Scientist: What is the target?

Colleague: The protein component of bacterial ribonuclease P, the enzyme that trims the 5′ ends of precursor tRNAs. The binder is a nanobody, and the site is a helical surface rich in charged and polar side chains.

Scientist: The target sequence is MNTENEAEDRRLRRTERLLDGRDYRRVSRKGRRLTSRGFVMLVSPSRETETEQGPQAARLGMSASRRVGNAVTRNRVKRQIREWYRAEKHIIPGGKDYVLIVRRPAAGMSSGEIRQMLSRLIDQMSAKSQAGAVSRR

The starting nanobody is EVQLVESGGGLVQAGGSLRLSCAASGSTVRFERRRWYRQAPGKQRELVASIYINGDPFYVDSVKGRFTISRDNAENTLYLQMNSLKPEDTAVYYCWDLTWGGGPTSYWGQGTQVTVSS

Predicted starting complex, target first:
Amino acid sequence: MNTENEAEDRRLRRTERLLDGRDYRRVSRKGRRLTSRGFVMLVSPSRETETEQGPQAARLGMSASRRVGNAVTRNRVKRQIREWYRAEKHIIPGGKDYVLIVRRPAAGMSSGEIRQMLSRLIDQMSAKSQAGAVSRR
Amino acid sequence: EVQLVESGGGLVQAGGSLRLSCAASGSTVRFERRRWYRQAPGKQRELVASIYINGDPFYVDSVKGRFTISRDNAENTLYLQMNSLKPEDTAVYYCWDLTWGGGPTSYWGQGTQVTVSS
């Protein structure tokens, strides 16, 4: 039960990743832009409509250019983004596609700082979604 | 295992105050990120406030200036001071906490009812 398979289940699933270049371009061009130190998050509604079970799950894409740092640095930051996303995915608003752009200041951040900056982005997004739905609440 | 228990809810008149607590038990793990949520009948659970690892708070606009999030790390307890309460604040309030002790693990409390009468 608590084996390598259980650890694998806690990783980002394929359905939680934004993999298609067309989706990346759509979110990057049309998406709402939110910023924190070291990160830009672009958010757009998912292309697919709500299913009978409700909105589609959130999908996350990541982008870290070579200007952020060498491959070791970029992979460290990307790993922290994946771990953070797994921890917070149940509170991240669904039915949306997210592209997270890593900026140079992230290269110098501790793991805790990275997670704090990412959590600020999600809180900003949640607050905006809640304000837009205030009459239905 | 870690358990989160909310307390301090109750019935209060509009304009009154309540202080919610969220105590963690069962472990000495340190929580990195802590949030309060609320859910009114027939509505989706919504964010109220966050406190980050460095102590900086975040509030949604509807509670800013009225609610204060704080924590006591020695007691591993999260607080929400709610002043100038309105009937619209009526909801079940939940705490949510996150730890990093071998990978990220999040926890929900079972909730405490807050009812604000006019």
């Amino acid at each position: 039960m608590n084996t390598e398979n259980e650890a694998e289940d806690r990783r980002l699933r394929r359905t939680e990743r934004l993999l298609d270049g067309r989706d990346y371009r759509r979110v990057s061009r049309k998406g709402r832009r939110l910023t924190s130190r070291g990160f830009v998050m672009l958010v757009s509604p998912s292309r697919e409509t709500e299913t009978e079970q409700g909105p589609q799950a959130a999908r996350l894409g990541m982008s870290a250019s070579r200007r952020v740092g060498n491959a070791v640095t970029r992979n460290r930051v990307k790993r922290q983004i994946r771990e953070w996303y797994r921890a917070e995915k149940h509170i991240i608003p669904g039915g949306k596609d997210y592209v997270l752009i890593v900026r140079r200041p992230a290269a110098g951040m501790s793991s805790g700082e990275i997670r704090q900056m990412l959590s600020r982005l999600i809180d900003q997004m949640s607050a905006k979604s809640q304000a837009g739905a205030v009459s239905r609440r | 295992e870690v358990q989160l228990v909310e307390s301090g809810g109750g019935l209060v008149q509009a304009g009154g105050s309540l202080r919610l607590s969220c105590a963690a038990s069962g472990s000495t793990v340190r929580f990195e990120r802590r949030r309060w949520y609320r859910q009114a009948p027939g509505k989706q659970r919504e964010l109220v406030a966050s406190i980050y690892i460095n102590g900086d708070p975040f509030y949604v606009d509807s509670v800013k200036g009225r609610f204060t999030i704080s924590r006591d790390n020695a007691e591993n307890t999260l607080y929400l001071q709610m002043n100038s309460l309105k009937p619209e604040d009526t909801a079940v309030y939940y705490c949510w906490d996150l730890t990093w002790g071998g990978g990220p693990t999040s926890y929900w409390g079972q909730g405490t009812q807050v009812t604000v009468s006019s």

How should I read the results?

Colleague: Every structure and binding outcome here is a computational estimate, and none has been measured. Residues are numbered sequentially along each chain, with no antibody scheme. Each design is compared with the baseline, the best one so far.

Scientist: Take R35G in the binder's CDR1, where the arginine forms salt bridges with target E88 and D123. Would the swap be expected to raise or lower binding?

Colleague: Neither; it would likely leave binding unchanged, so the baseline stays. Glycine makes no lasting contact, and binder W100 loses target W84. But binder R33 gains a salt bridge to D123, which may compensate.

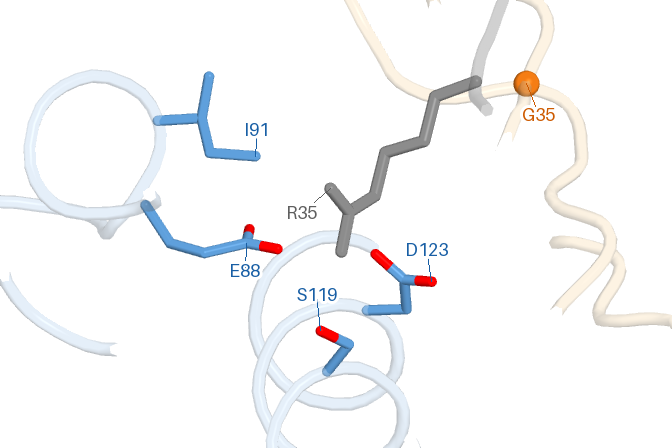
R35G near target E88, I91, S119 and D123, with the old side chain in gray, the new in orange and target residues in blue. Only one of the repeated predictions is pictured each time, with dashes for its possible hydrogen bonds; the discussion ignores those that don't recur across predictions.

Scientist: F58 in CDR2 rests against target D123, Q124 and A127. Is F58K predicted to be a poorer binder?

Colleague: Yes, far poorer, with no reliable placement on the target. Lysine might seem suited to D123, but a flexible, charged chain probably cannot replace a flat ring lying on a helix.

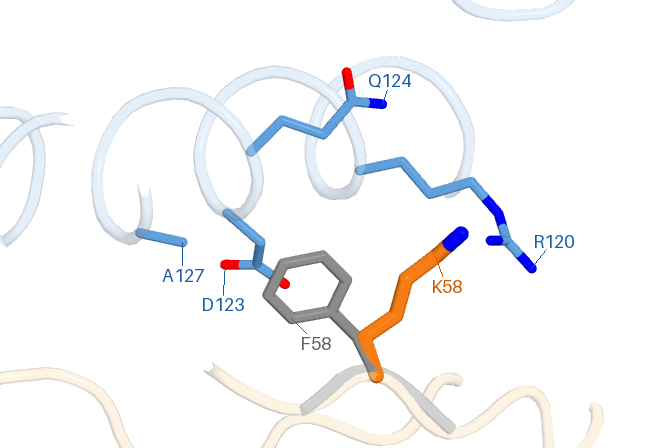
F58K overlaid on the baseline pose, near target R120, D123, Q124 and A127.

Scientist: Now Y52L with F58L. Y52, also in CDR2, lies against target Q116, S119, R120 and D123 and hydrogen-bonds to D123. Is replacing both rings likely to be harmful?

Colleague: Yes, likely very harmful, and the bound position becomes uncertain. Leucine is hydrophobic but offers neither a broad face nor a hydroxyl. Either swap could be responsible.

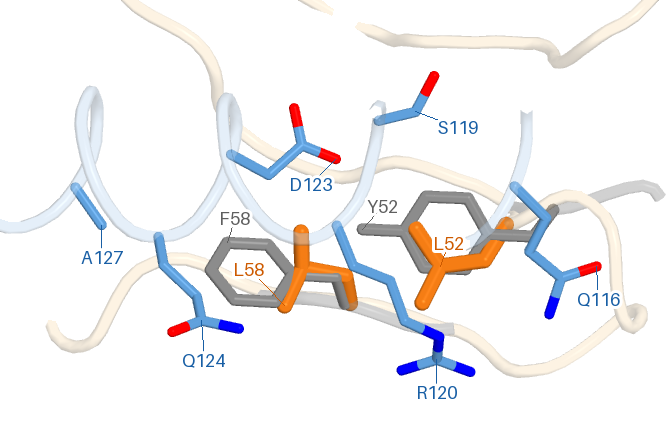
Y52L and F58L overlaid on the baseline pose, near target Q116, S119, R120, D123, Q124 and A127.

Scientist: R35Y with F58Y changes two residues that touch target D123. Does that make the modelled binder stickier?

Colleague: No, much less sticky, and it finds no convincing fit. Tyrosine may be too bulky at 35, or its hydroxyl unwelcome at 58; this pair cannot tell us which.

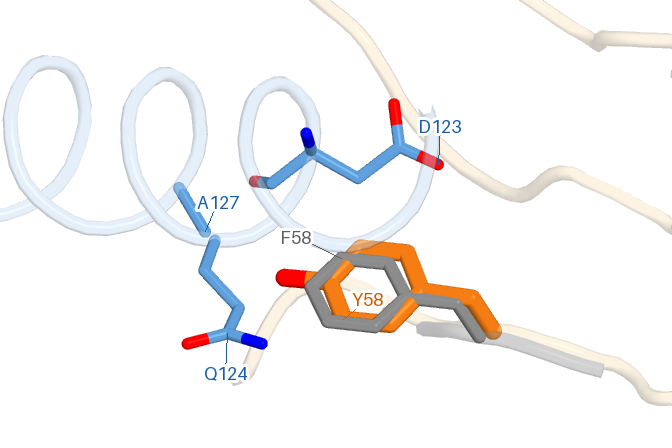
F58Y, one of the paired swaps, overlaid on the baseline pose near target D123, Q124 and A127.

Scientist: E32 in CDR1 forms a salt bridge with target R115. Would E32D, together with Y52E at the tyrosine beside D123, be expected to raise or lower binding?

Colleague: Lower it sharply, most likely, leaving no dependable complex. Aspartate has less reach, while glutamate at 52 removes the ring and brings negative charge toward D123. Both could contribute.

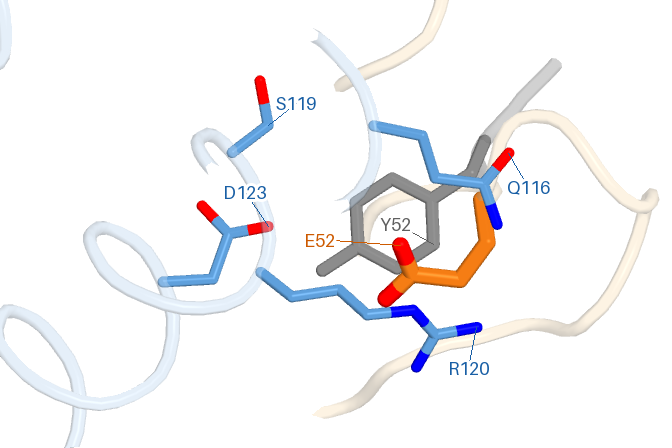
Y52E, one of the paired swaps, overlaid on the baseline pose near target Q116, S119, R120 and D123.

Scientist: S50 in CDR2 hydrogen-bonds to target D123. Is S50Y a poorer binder in the prediction?

Colleague: Yes, by a wide margin, and how it would sit is unclear. Tyrosine keeps a hydroxyl but holds it much farther out, and the ring probably crowds a space that suits serine.

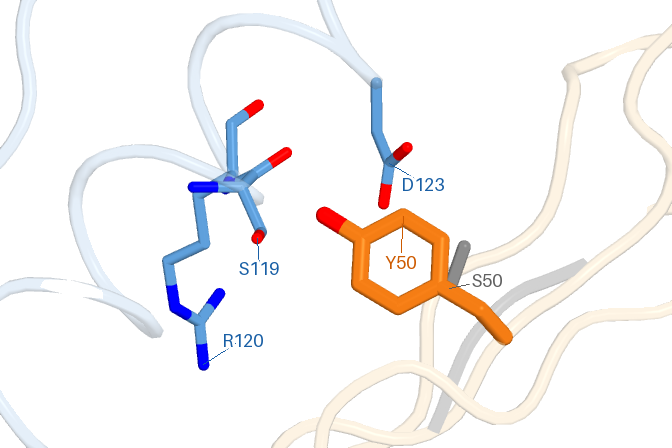
S50Y overlaid on the baseline pose, near target S119, R120 and D123.

Scientist: Is R35W, replacing the arginine that bridges target E88 and D123, likely to be harmful?

Colleague: Yes, likely severely so, with no settled binding arrangement. Since glycine is tolerated, lost charge alone is a poor explanation. A large, rigid ring probably does not fit, which could also account for the R35Y pair.

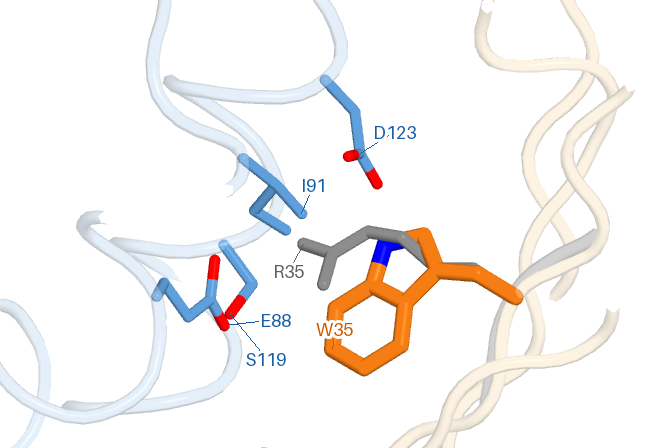
R35W overlaid on the baseline pose, near target E88, I91, S119 and D123.

Scientist: Is F58R, at the ring covering target D123, Q124 and A127, predicted to make the binder stickier?

Colleague: No, far less sticky, and it cannot be placed with any certainty. As with lysine, a possible salt bridge seems a poor trade for phenylalanine's nonpolar face.

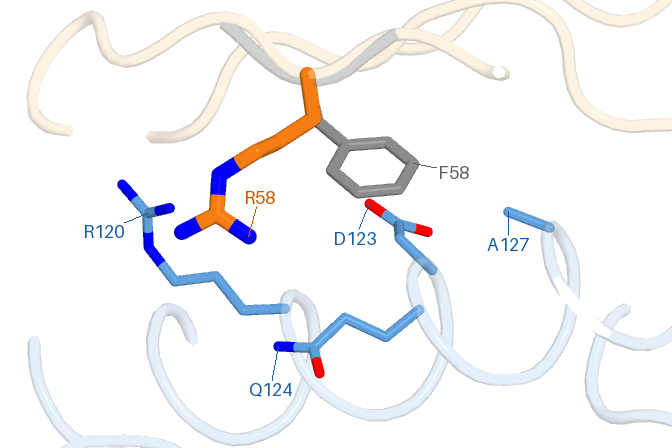
F58R overlaid on the baseline pose, near target R120, D123, Q124 and A127.

Scientist: Would Y52K, replacing the tyrosine that spans target Q116 to D123, be expected to raise or lower binding?

Colleague: Lower it greatly, most likely; no trustworthy complex emerges. Lysine complements D123 in charge, but it would also sit near target R120, and it probably misses the ring's broad contact.

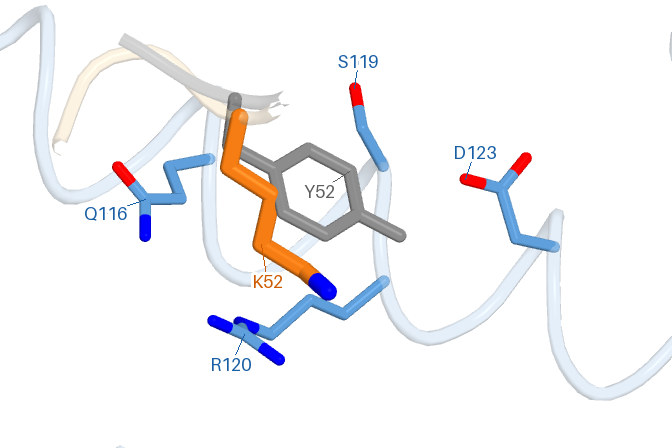
Y52K overlaid on the baseline pose, near target Q116, S119, R120 and D123.

Scientist: R33 in CDR1 forms a salt bridge with target E88 and a hydrogen bond with S119, while W96 in CDR3 leans on E88. Is R33E with W96M a poorer binder, as computed?

Colleague: Yes, much poorer, with its position in doubt. Glutamate may repel E88, and methionine gives up a broad aromatic surface. Their effects cannot be separated here.

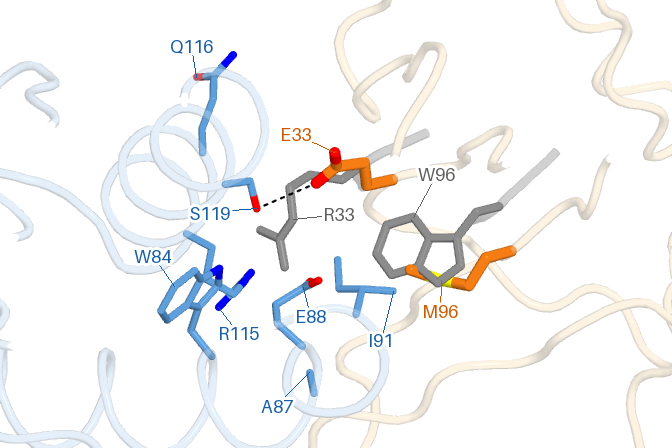
R33E and W96M near target residues including E88, I91, R115 and S119.

Scientist: I53 in CDR2 only grazes target G112 and Q116, and W100 in CDR3 sits against E83, W84 and R115. Is I53L with W100Y likely to be harmful?

Colleague: No, likely beneficial, and this becomes the baseline. L53 still only brushes the same residues. Y100 touches E83, A87 and R115, and binder L98 gains contact with E88. The smaller ring may let CDR3 settle better, but neither swap is tested alone.

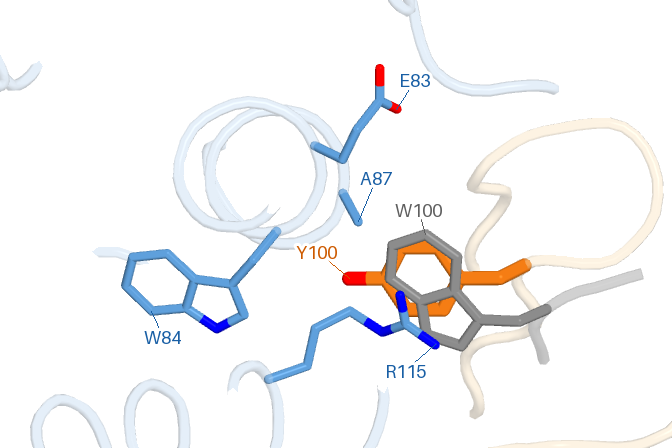
W100Y, one of the paired swaps, near target E83, W84, A87 and R115.

Scientist: On that baseline, R33 still contacts target E88 and S119. Is R33T predicted to make the binder stickier?

Colleague: Yes, stickier, so it is carried forward too. Threonine loses the E88 salt bridge but keeps the hydrogen bond and close contact with S119. Binder R35 now hydrogen-bonds to the S119 backbone and presses against D123, and binder N54 rests on Q116. A shorter neighbour plausibly gives R35 room while it continues to pair with E88.

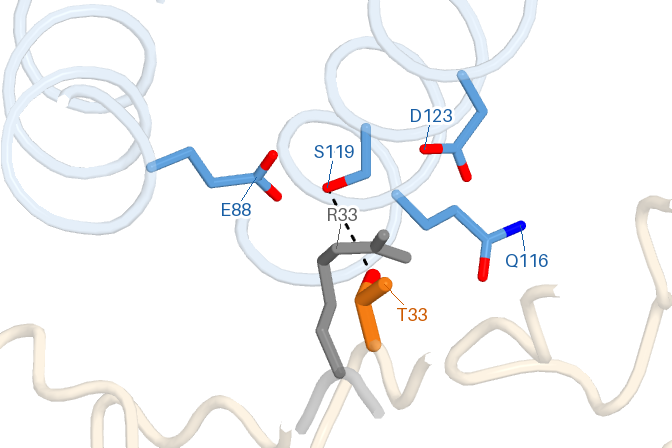
R33T near target E88, Q116, S119 and D123.

Scientist: T28 in CDR1 has no consistent target contact, and S106 in CDR3 just skims target A87. Would T28N with S106G be expected to raise or lower binding?

Colleague: Neither; it would likely stay about the same, and the baseline stands. N28 remains out of contact and G106 still skims A87. Binder P104 gains target R115, while L98 loses A87 and Y100 loses E83 and W84, suggesting that CDR3 shifts without net benefit.

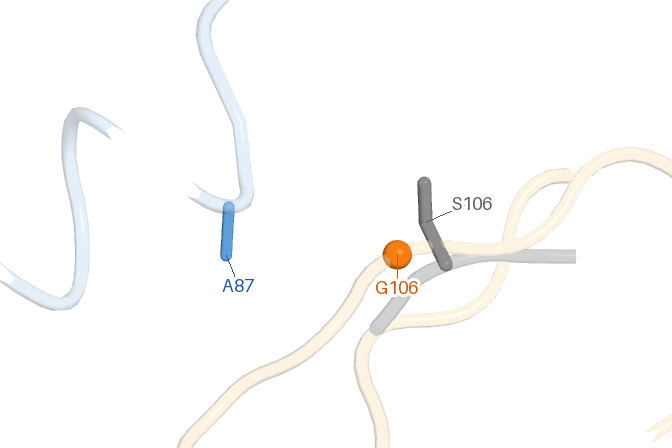
S106G, one of the paired swaps, near target A87.

Scientist: And S106G alone, at that same marginal contact with A87? Is it predicted to be a poorer binder?

Colleague: Yes, far poorer, with no well-defined bound position. Glycine could loosen the loop, but the contacts do not explain why the same swap is tolerated alongside T28N. That warrants caution about both results.

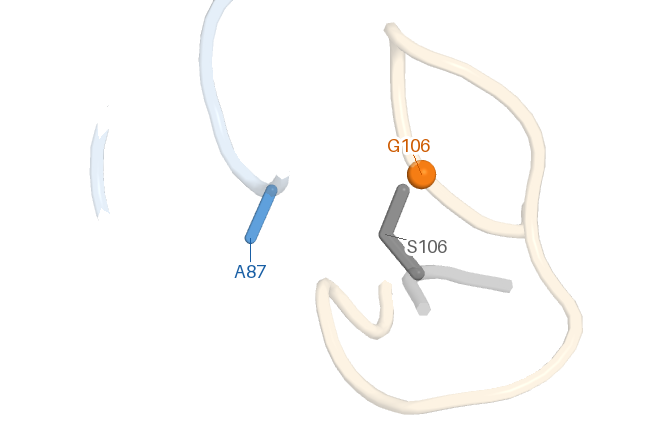
S106G overlaid on the baseline pose, near target A87.

Scientist: G101 in CDR3 makes no persistent contact with the target. Is G101S likely to be harmful?

Colleague: No, likely neutral, and it is not kept. Serine does not engage the target either, so the loop apparently accepts a small side chain without gaining from it.

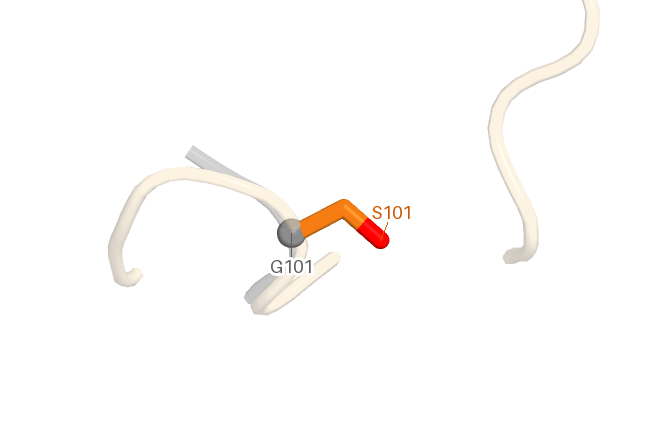
G101S, with no target residue close enough to be drawn.

Scientist: Does Y52M, replacing the ring and hydroxyl that meet target D123 and its neighbours, make the modelled binder stickier?

Colleague: No, much less sticky, and no credible fit appears. Methionine is uncharged, so unsuitable charge cannot explain every loss at 52. All the replacements lack tyrosine's ring and hydroxyl, and either feature or both may matter.

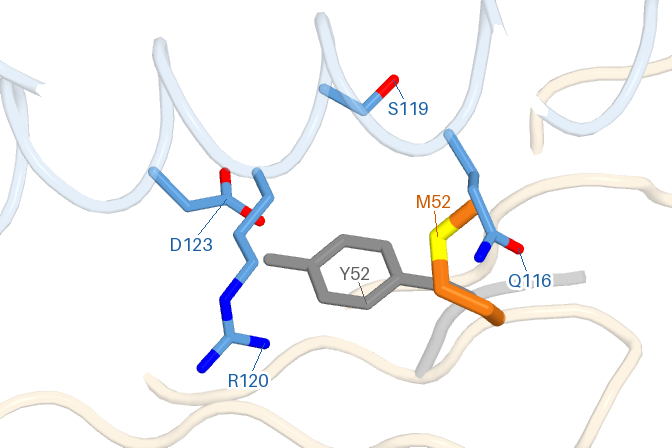
Y52M overlaid on the baseline pose, near target Q116, S119, R120 and D123.

Scientist: Which design is best overall?

Colleague: The one with R33T, I53L and W100Y. It is predicted to bind far better than the start, with a confidently modelled interface. Its sequence is EVQLVESGGGLVQAGGSLRLSCAASGSTVRFETRRWYRQAPGKQRELVASIYLNGDPFYVDSVKGRFTISRDNAENTLYLQMNSLKPEDTAVYYCWDLTYGGGPTSYWGQGTQVTVSS

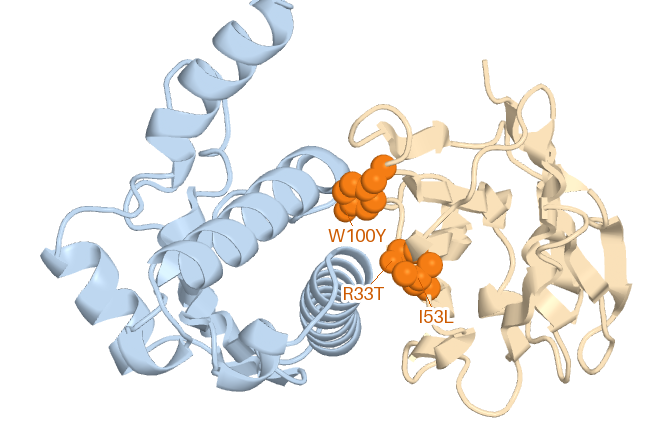
The final complex, with the target in pale blue, the binder in pale orange and the side chains changed by R33T, I53L and W100Y as orange spheres.

Scientist: So what does this target want from a binder?

Colleague: The predictions favor a close fit around target D123: a small hydrogen-bonding serine at binder position 50, tyrosine at 52 and phenylalanine at 58. They favor threonine at 33 against target S119, beside R35 bridging E88 and D123. R35 appears dispensable with R33 present, but its removal is untested beside T33.

Binder E32 pairs with target R115, and framework L47 lies against D123 and S126, though neither contribution is isolated. In CDR3, W96, L98, Y100 and P104 cover the target helix around A87 and E88, with Y100 favored in combination with L53.

The predictions argue against bulky rings at 35 or 50, flexible chains in place of the rings at 52 and 58, and, less certainly, glycine at 106. Even on this charged surface, they favor fitting the helices over adding charges.